Target, adenine phosphoribosyltransferase: MVIFLKDRILEELANVVRTVPNFPIEGIMFRDITPILSNHKLLSGLMDKIVADLEQLGWYPDIIVGPEARGFIFGPLLSTRLNKSFVPIRKPGKLPSKTVKIEYTLEYGSGSLEMHEDAILPGQKVLIIDDLLATGGTVSACIDLCKKLGGEVIGTVFIIELEGLGARDLLRNTPIYSLLKFPA

Starting binder: SLARLYKLYIKALEKNLEKLRSGEPDKVYIPDPFEDPEEGKYFNLEELEELYRKVRKKYEAEKAAQ

Predicted starting complex, target first:
């Protein structure tokens, strides 16, 4: 964590993240990344930083996977920089053609996610990317989907991680990269 | 902490239960502060009462683990 305080791009990115109090409910501090999206130099620098860090970590995926909605922002941006395919994960009924599905438990009921049944070949190394790591339930479901198709999930990538919500315990068997970290 | 997040969520659910029990709205929008703060679902009274029960149980379990 402290090492990122010496990185100029990480300091700049953290400074522009907008903190919105009492969103979506009273007492929550929401971390809004849209100021990064609206600044093309920061967005490019963010993606360049991720690419460099993945190389340093030795993470060499065959395919990039990301869930809707905001994994669709960063997933294709990463995939084009790494010259790899991007595979979307969507809520039920959104993808055409044949899909595989996973159901998982949420705090407010159950959720379901789908991906194309031919999206991943057995043995392919998969990197999953999304904007936010909170409790980890969504990415845990994404990992299960990719494994269902025989993919090897070699890591997960997040722009923002909210600390103290138990995500790292839930995901203890899969490497996690988080660019920025905030208290929940 | 996760316990604090559950406590905040419970307060929000209680306020919305009051609205539904008053009969004015048929459904209320409940956001997801745990996984996707920009998303949520609409709940009727029966659904929200069930959610409240489940969340209370998780909160008590999380509090007992401290």

All structures and outcomes described here were predicted by a model, not measured in an experiment.

The first variant combined Y9P and E35L. Binder Tyr9, in the first helix, rested on target Ile25, while binder loop residue Glu35 hydrogen-bonded to the target's Thr135–Thr138 stretch. Predicted binding was greatly reduced. The binder could not be placed reliably, so its new contacts were unknown. Proline may have disrupted the helix, and leucine may have suited the polar site poorly.

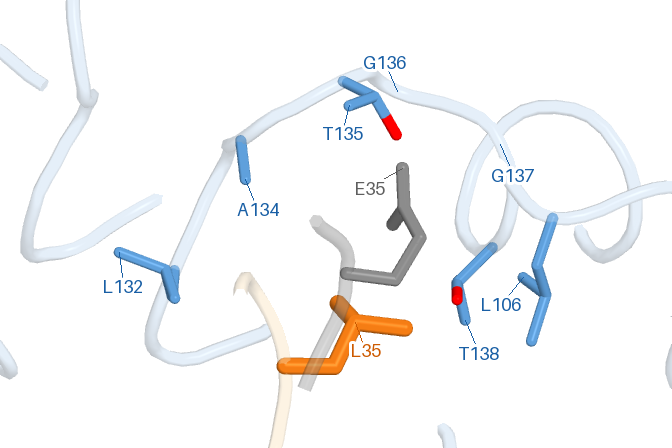
E35L, with the old side chain in gray, the new one in orange, and target residues including Thr135, Gly137 and Thr138 in blue. The close-ups each come from a single predicted structure, whose polar contacts are dashed; only those that persist from model to model count as bonds in the text.

E38K and E39K reversed two charges in the starting binder's loop, where Glu38 touched target Phe30 and paired with Arg70, and Glu39 paired with target Lys91. This variant was expected to be a far weaker binder. Lys38 lay against target Phe23 and Phe30, but both salt bridges were gone, and Lys39 probably repelled target Lys91.

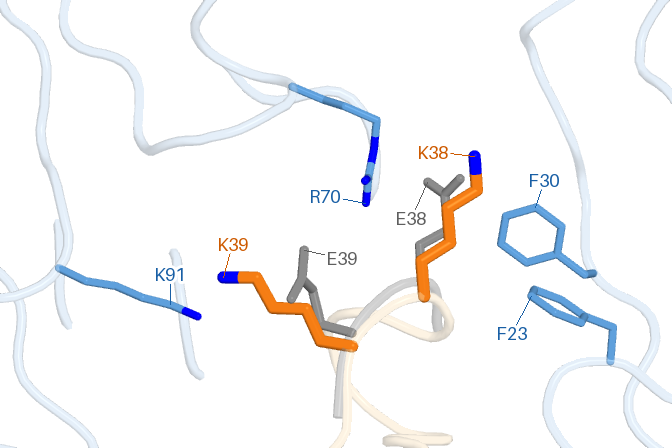
E38K and E39K beside target Phe23, Phe30, Arg70 and Lys91.

Y9F removed the hydroxyl from the binder tyrosine that leaned on target Ile25. Predicted binding improved, and this variant became the running best. Phe9 touched both Ile25 and Tyr108 of the target, suggesting that a fully nonpolar ring fitted better between them.

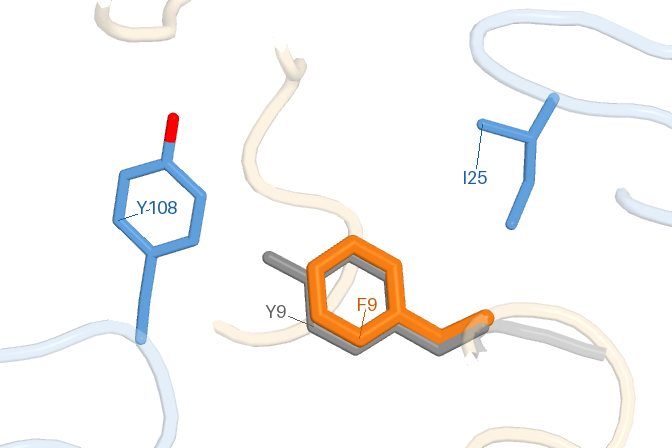
Y9F with target Ile25 and Tyr108.

Next came I30W in the binder's first strand and L51D in its second helix. Ile30 had only grazed target Tyr108, whereas Leu51 packed against it. Predicted binding fell sharply. Trp30 reached target Ile25, but Asp51 made no lasting contact. Replacing a hydrophobic neighbour of Tyr108 with a charge was a plausible cause, though the bulky tryptophan may have contributed.

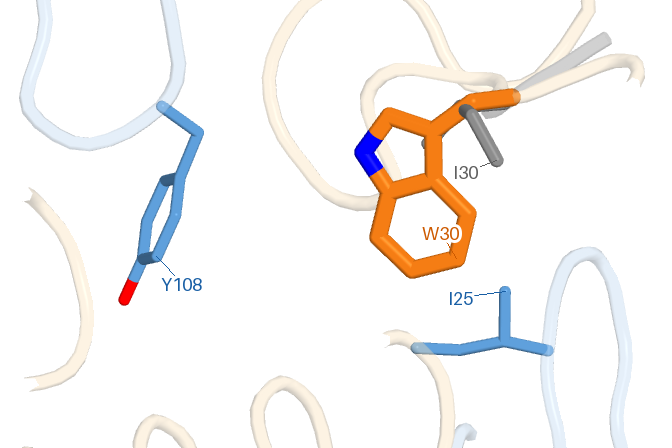
I30W with target Ile25 and Tyr108.

P33V and E38L altered the binder loop, where Pro33 touched target Ile25, and Glu38 met target Phe30 and formed a salt bridge with Arg70. The result was expected to be a stronger binder, and both changes were kept. Val33 contacted target Pro24 and Ile25, and Leu38 settled against target Phe23, Phe30 and Arg70. Nonpolar packing, plus removal of a negative charge near target Asp131, may have outweighed the lost salt bridge, but this variant did not separate the two changes.

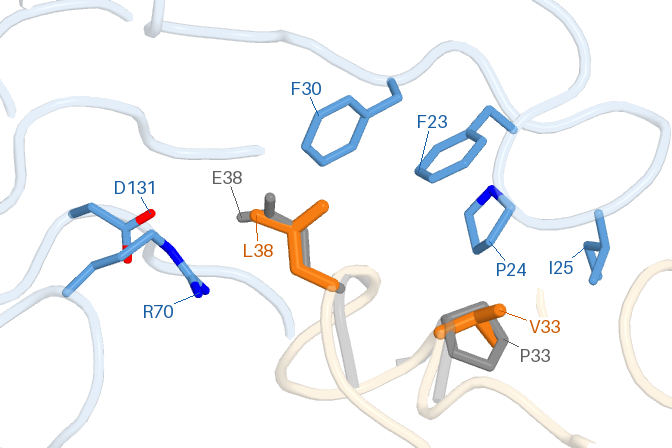
P33V and E38L among target Phe23, Pro24, Ile25, Phe30, Arg70 and Asp131.

D32K reversed the charge of a binder loop residue lying against target Tyr108. Predicted binding was reduced. Lys32 kept that contact but sat close to target Lys91, making repulsion a likely reason.

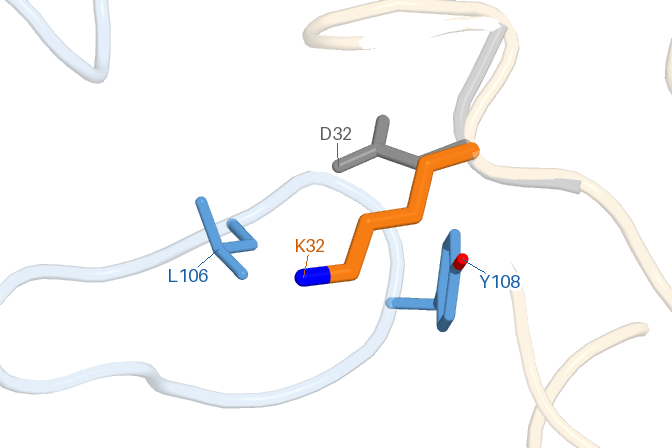
D32K near target Leu106 and Tyr108.

In the binder's second strand, K41Q replaced a lysine that touched target Tyr108 and hydrogen-bonded to it through the backbone. Predicted binding was essentially unchanged, so the running best stood. Gln41 lost the hydrogen bond but retained the packing, which was apparently enough.

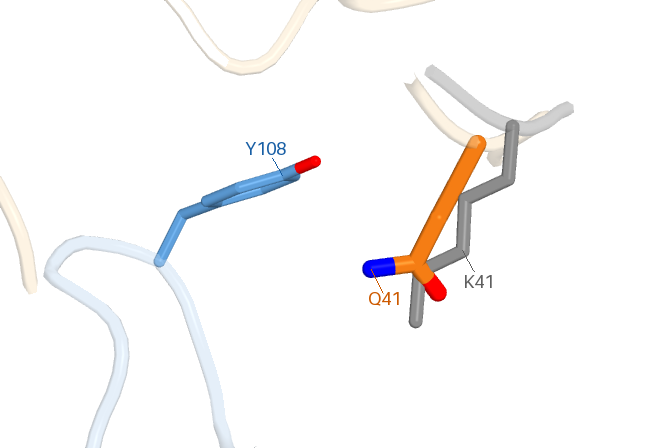
K41Q beside target Tyr108.

I30L and D36S were made together. Binder Ile30 met target Tyr108 through packing and a backbone hydrogen bond, while Asp36 in the binder loop paired with target Arg70. A weaker binder was predicted. Leu30 kept only the backbone bond, and Ser36 offered Arg70 a hydrogen bond in place of a salt bridge. Either loss could have been responsible.

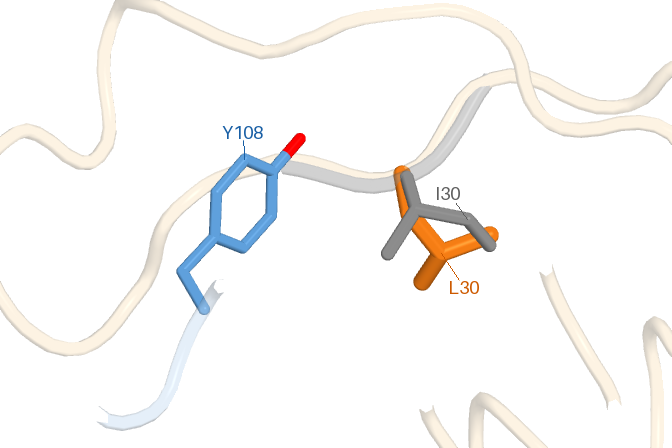
I30L beside target Tyr108.

Y6Q and E35Q replaced binder Tyr6, which lay against and hydrogen-bonded to target Glu107 from the first helix, and binder Glu35, bonded to target Thr135, Gly137 and Thr138. Predicted binding held about level. Gln6 hydrogen-bonded to target Glu107 and Tyr108, and Gln35 preserved most of the glutamate's bonds, suggesting that a charge was not essential there.

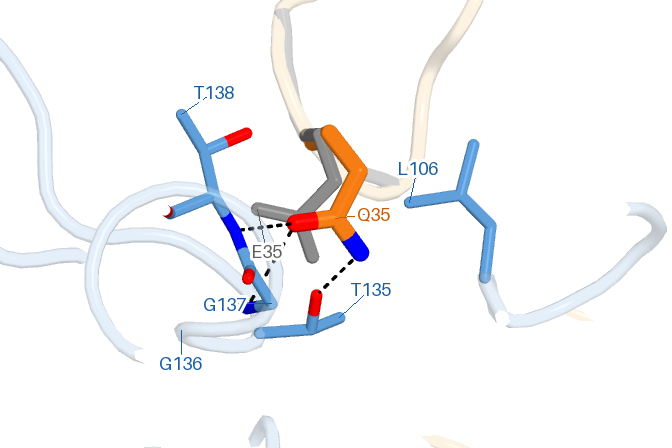
E35Q with target Leu106 and Thr135 through Thr138.

R4L removed an arginine in the binder's first helix that hydrogen-bonded to the backbone of target Gly27. This made little difference to predicted binding. Leu4 found no steady partner, so the original bond probably contributed little.

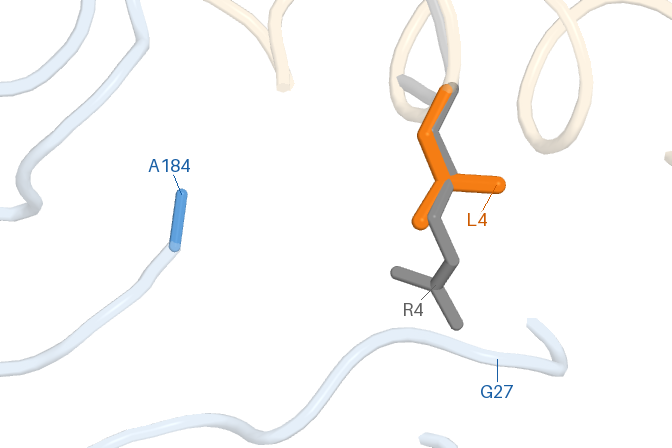
R4L with target Gly27 and Ala184.

Y6I put a branched aliphatic side chain in place of the binder tyrosine that met target Glu107. The variant was expected to bind about as well as the running best. Ile6 touched target Tyr108 instead, perhaps trading one modest contact for another.

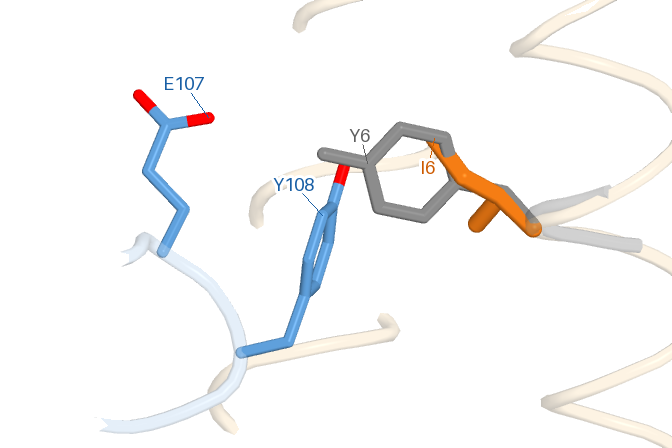
Y6I near target Glu107 and Tyr108.

V33P restored proline where binder Val33 touched target Pro24 and Ile25, and E35D shortened the binder side chain bonded to target Thr135, Gly137 and Thr138. Predicted binding stayed much the same. Pro33 touched only Ile25, and Asp35 still bonded to Gly137 and Thr138. Unless the changes offset each other, both positions tolerated some variation.

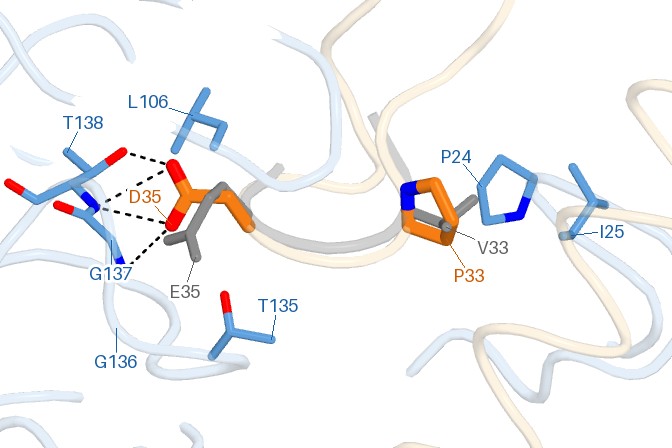
V33P and E35D with target Pro24, Ile25, Leu106 and Thr135 through Thr138.

L38D placed an acid where binder Leu38 lay against target Phe23, Phe30 and Arg70. This change reduced predicted binding. Asp38 formed a salt bridge with Arg70 and still touched Phe30, but lost Phe23. Hydrophobic coverage of this aromatic patch therefore seemed more valuable than a charge pair.

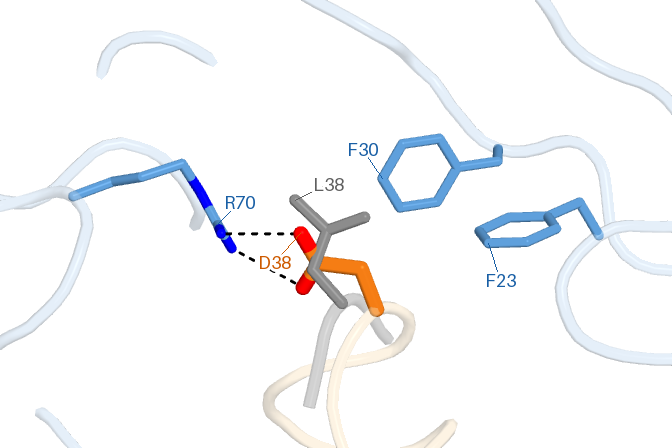
L38D among target Phe23, Phe30 and Arg70.

Y6F removed the binder hydroxyl at target Glu107, while D32N neutralized the binder aspartate resting on target Tyr108. Predicted binding improved, making this the running best. Phe6 remained against Glu107 without the hydrogen bond, and Asn32 remained against Tyr108. The contacts did not explain the gain, although either change may have lowered the cost of shedding water at the interface.

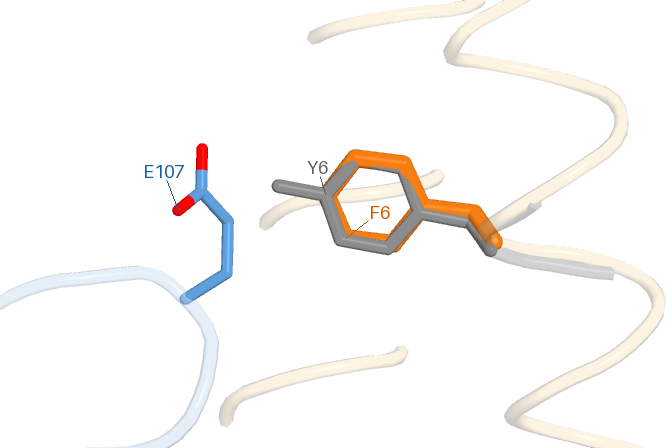
Y6F beside target Glu107.

L51F enlarged the leucine in the binder's second helix that abutted target Tyr108. Predicted binding was about the same. Phe51 held that contact while binder Phe43 lost its own with Tyr108, so the larger ring may simply have redistributed the packing.

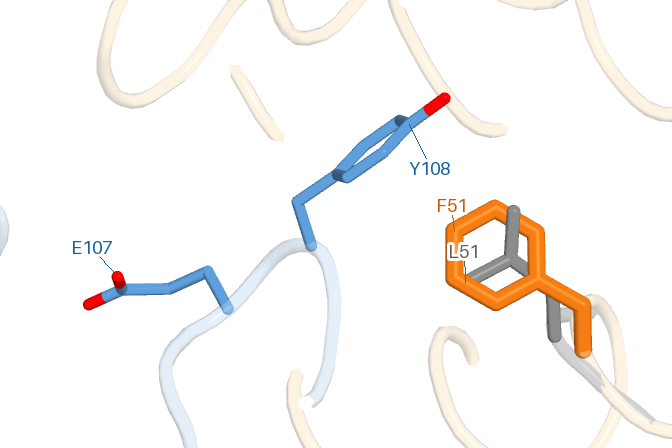
L51F near target Glu107 and Tyr108.

K54Y and A65S changed two residues in the same binder helix, neither in steady contact with the target. No clear shift in predicted binding followed. Tyr54 reached target Thr105 and Gly109 and hydrogen-bonded to the Leu106 backbone, while binder Ser65 stayed unengaged. The added contacts apparently brought little net benefit.

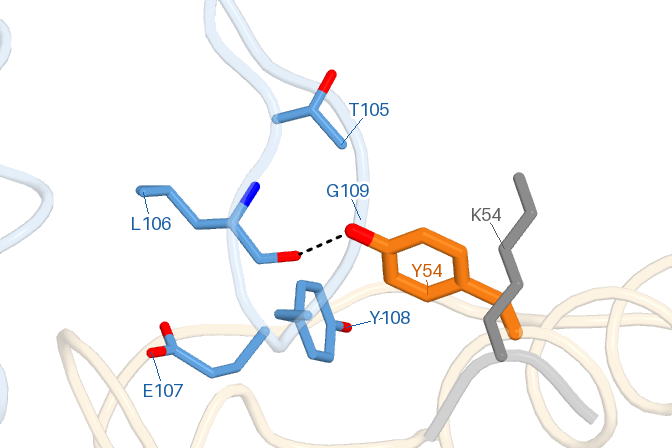
K54Y with target Thr105 through Gly109.

E35T replaced the binder glutamate that touched target Leu106 and bonded to Thr135, Gly137 and Thr138. Predicted binding was again roughly unchanged. Thr35 merely rested on Gly137. Relief of repulsion from target Glu107 may have balanced the lost hydrogen bonds.

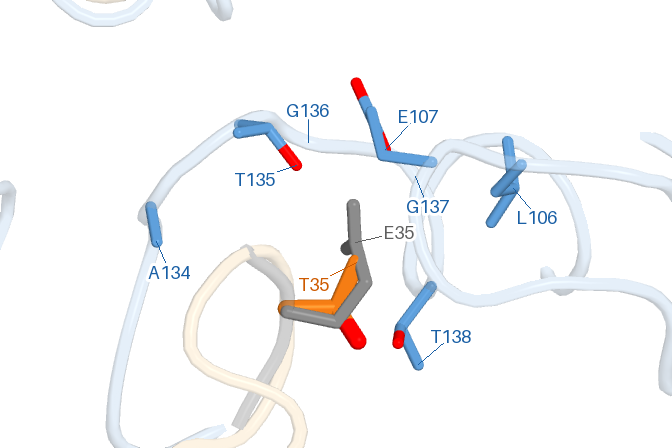
E35T with target Leu106, Glu107 and Ala134 through Thr138.

K15G and N32H replaced binder Lys15, which paired with target Glu26 from the first helix, and binder Asn32, which lay on target Tyr108. The variant was expected to be a weaker binder. Gly15 lost the salt bridge, and although His32 hydrogen-bonded to Tyr108, binder Ile30 and Lys41 lost their backbone bonds to it. These losses, or glycine's tendency to loosen helices, could have accounted for the decline.

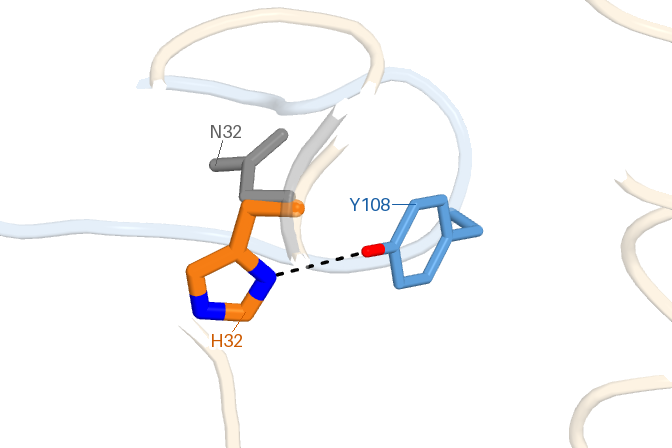
N32H beside target Tyr108.

The best design overall carried Y6F, Y9F, D32N, P33V and E38L. Its interface was modelled with confidence, and it was expected to be a far stronger binder than the starting design.

Final binder: SLARLFKLFIKALEKNLEKLRSGEPDKVYIPNVFEDPLEGKYFNLEELEELYRKVRKKYEAEKAAQ

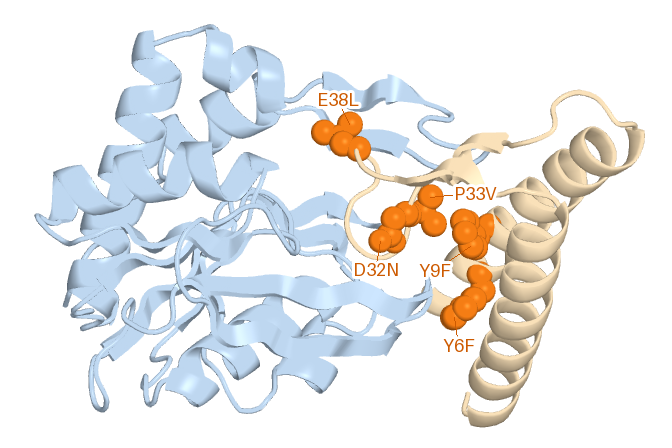
The final complex, with the target in pale blue, the binder in pale orange and the side chains that differ from the start as orange spheres.

The predictions favored nonpolar packing on two parts of the target. At target Phe23 and Phe30, leucine at binder position 38 did better than aspartate, and Pro37 packed alongside. Around target Glu107 and Tyr108, they favored phenylalanine at binder position 9, leucine or phenylalanine at 51, and Phe6 together with a neutral Asn32. Valine or proline at binder position 33 covered target Ile25, and position 35 accepted polar glutamate, glutamine, aspartate or threonine beside target Gly137.

The best design also kept salt bridges from binder Lys15, Asp36 and Glu39 to target Glu26, Arg70 and Lys91, respectively. Variants lacking one fared worse, though each carried a second change. The predictions argued against lysine near target Lys91 and, on the evidence of paired changes only, against proline or glycine in the first helix, leucine at 35, tryptophan or leucine at 30, histidine at 32 and aspartate at 51.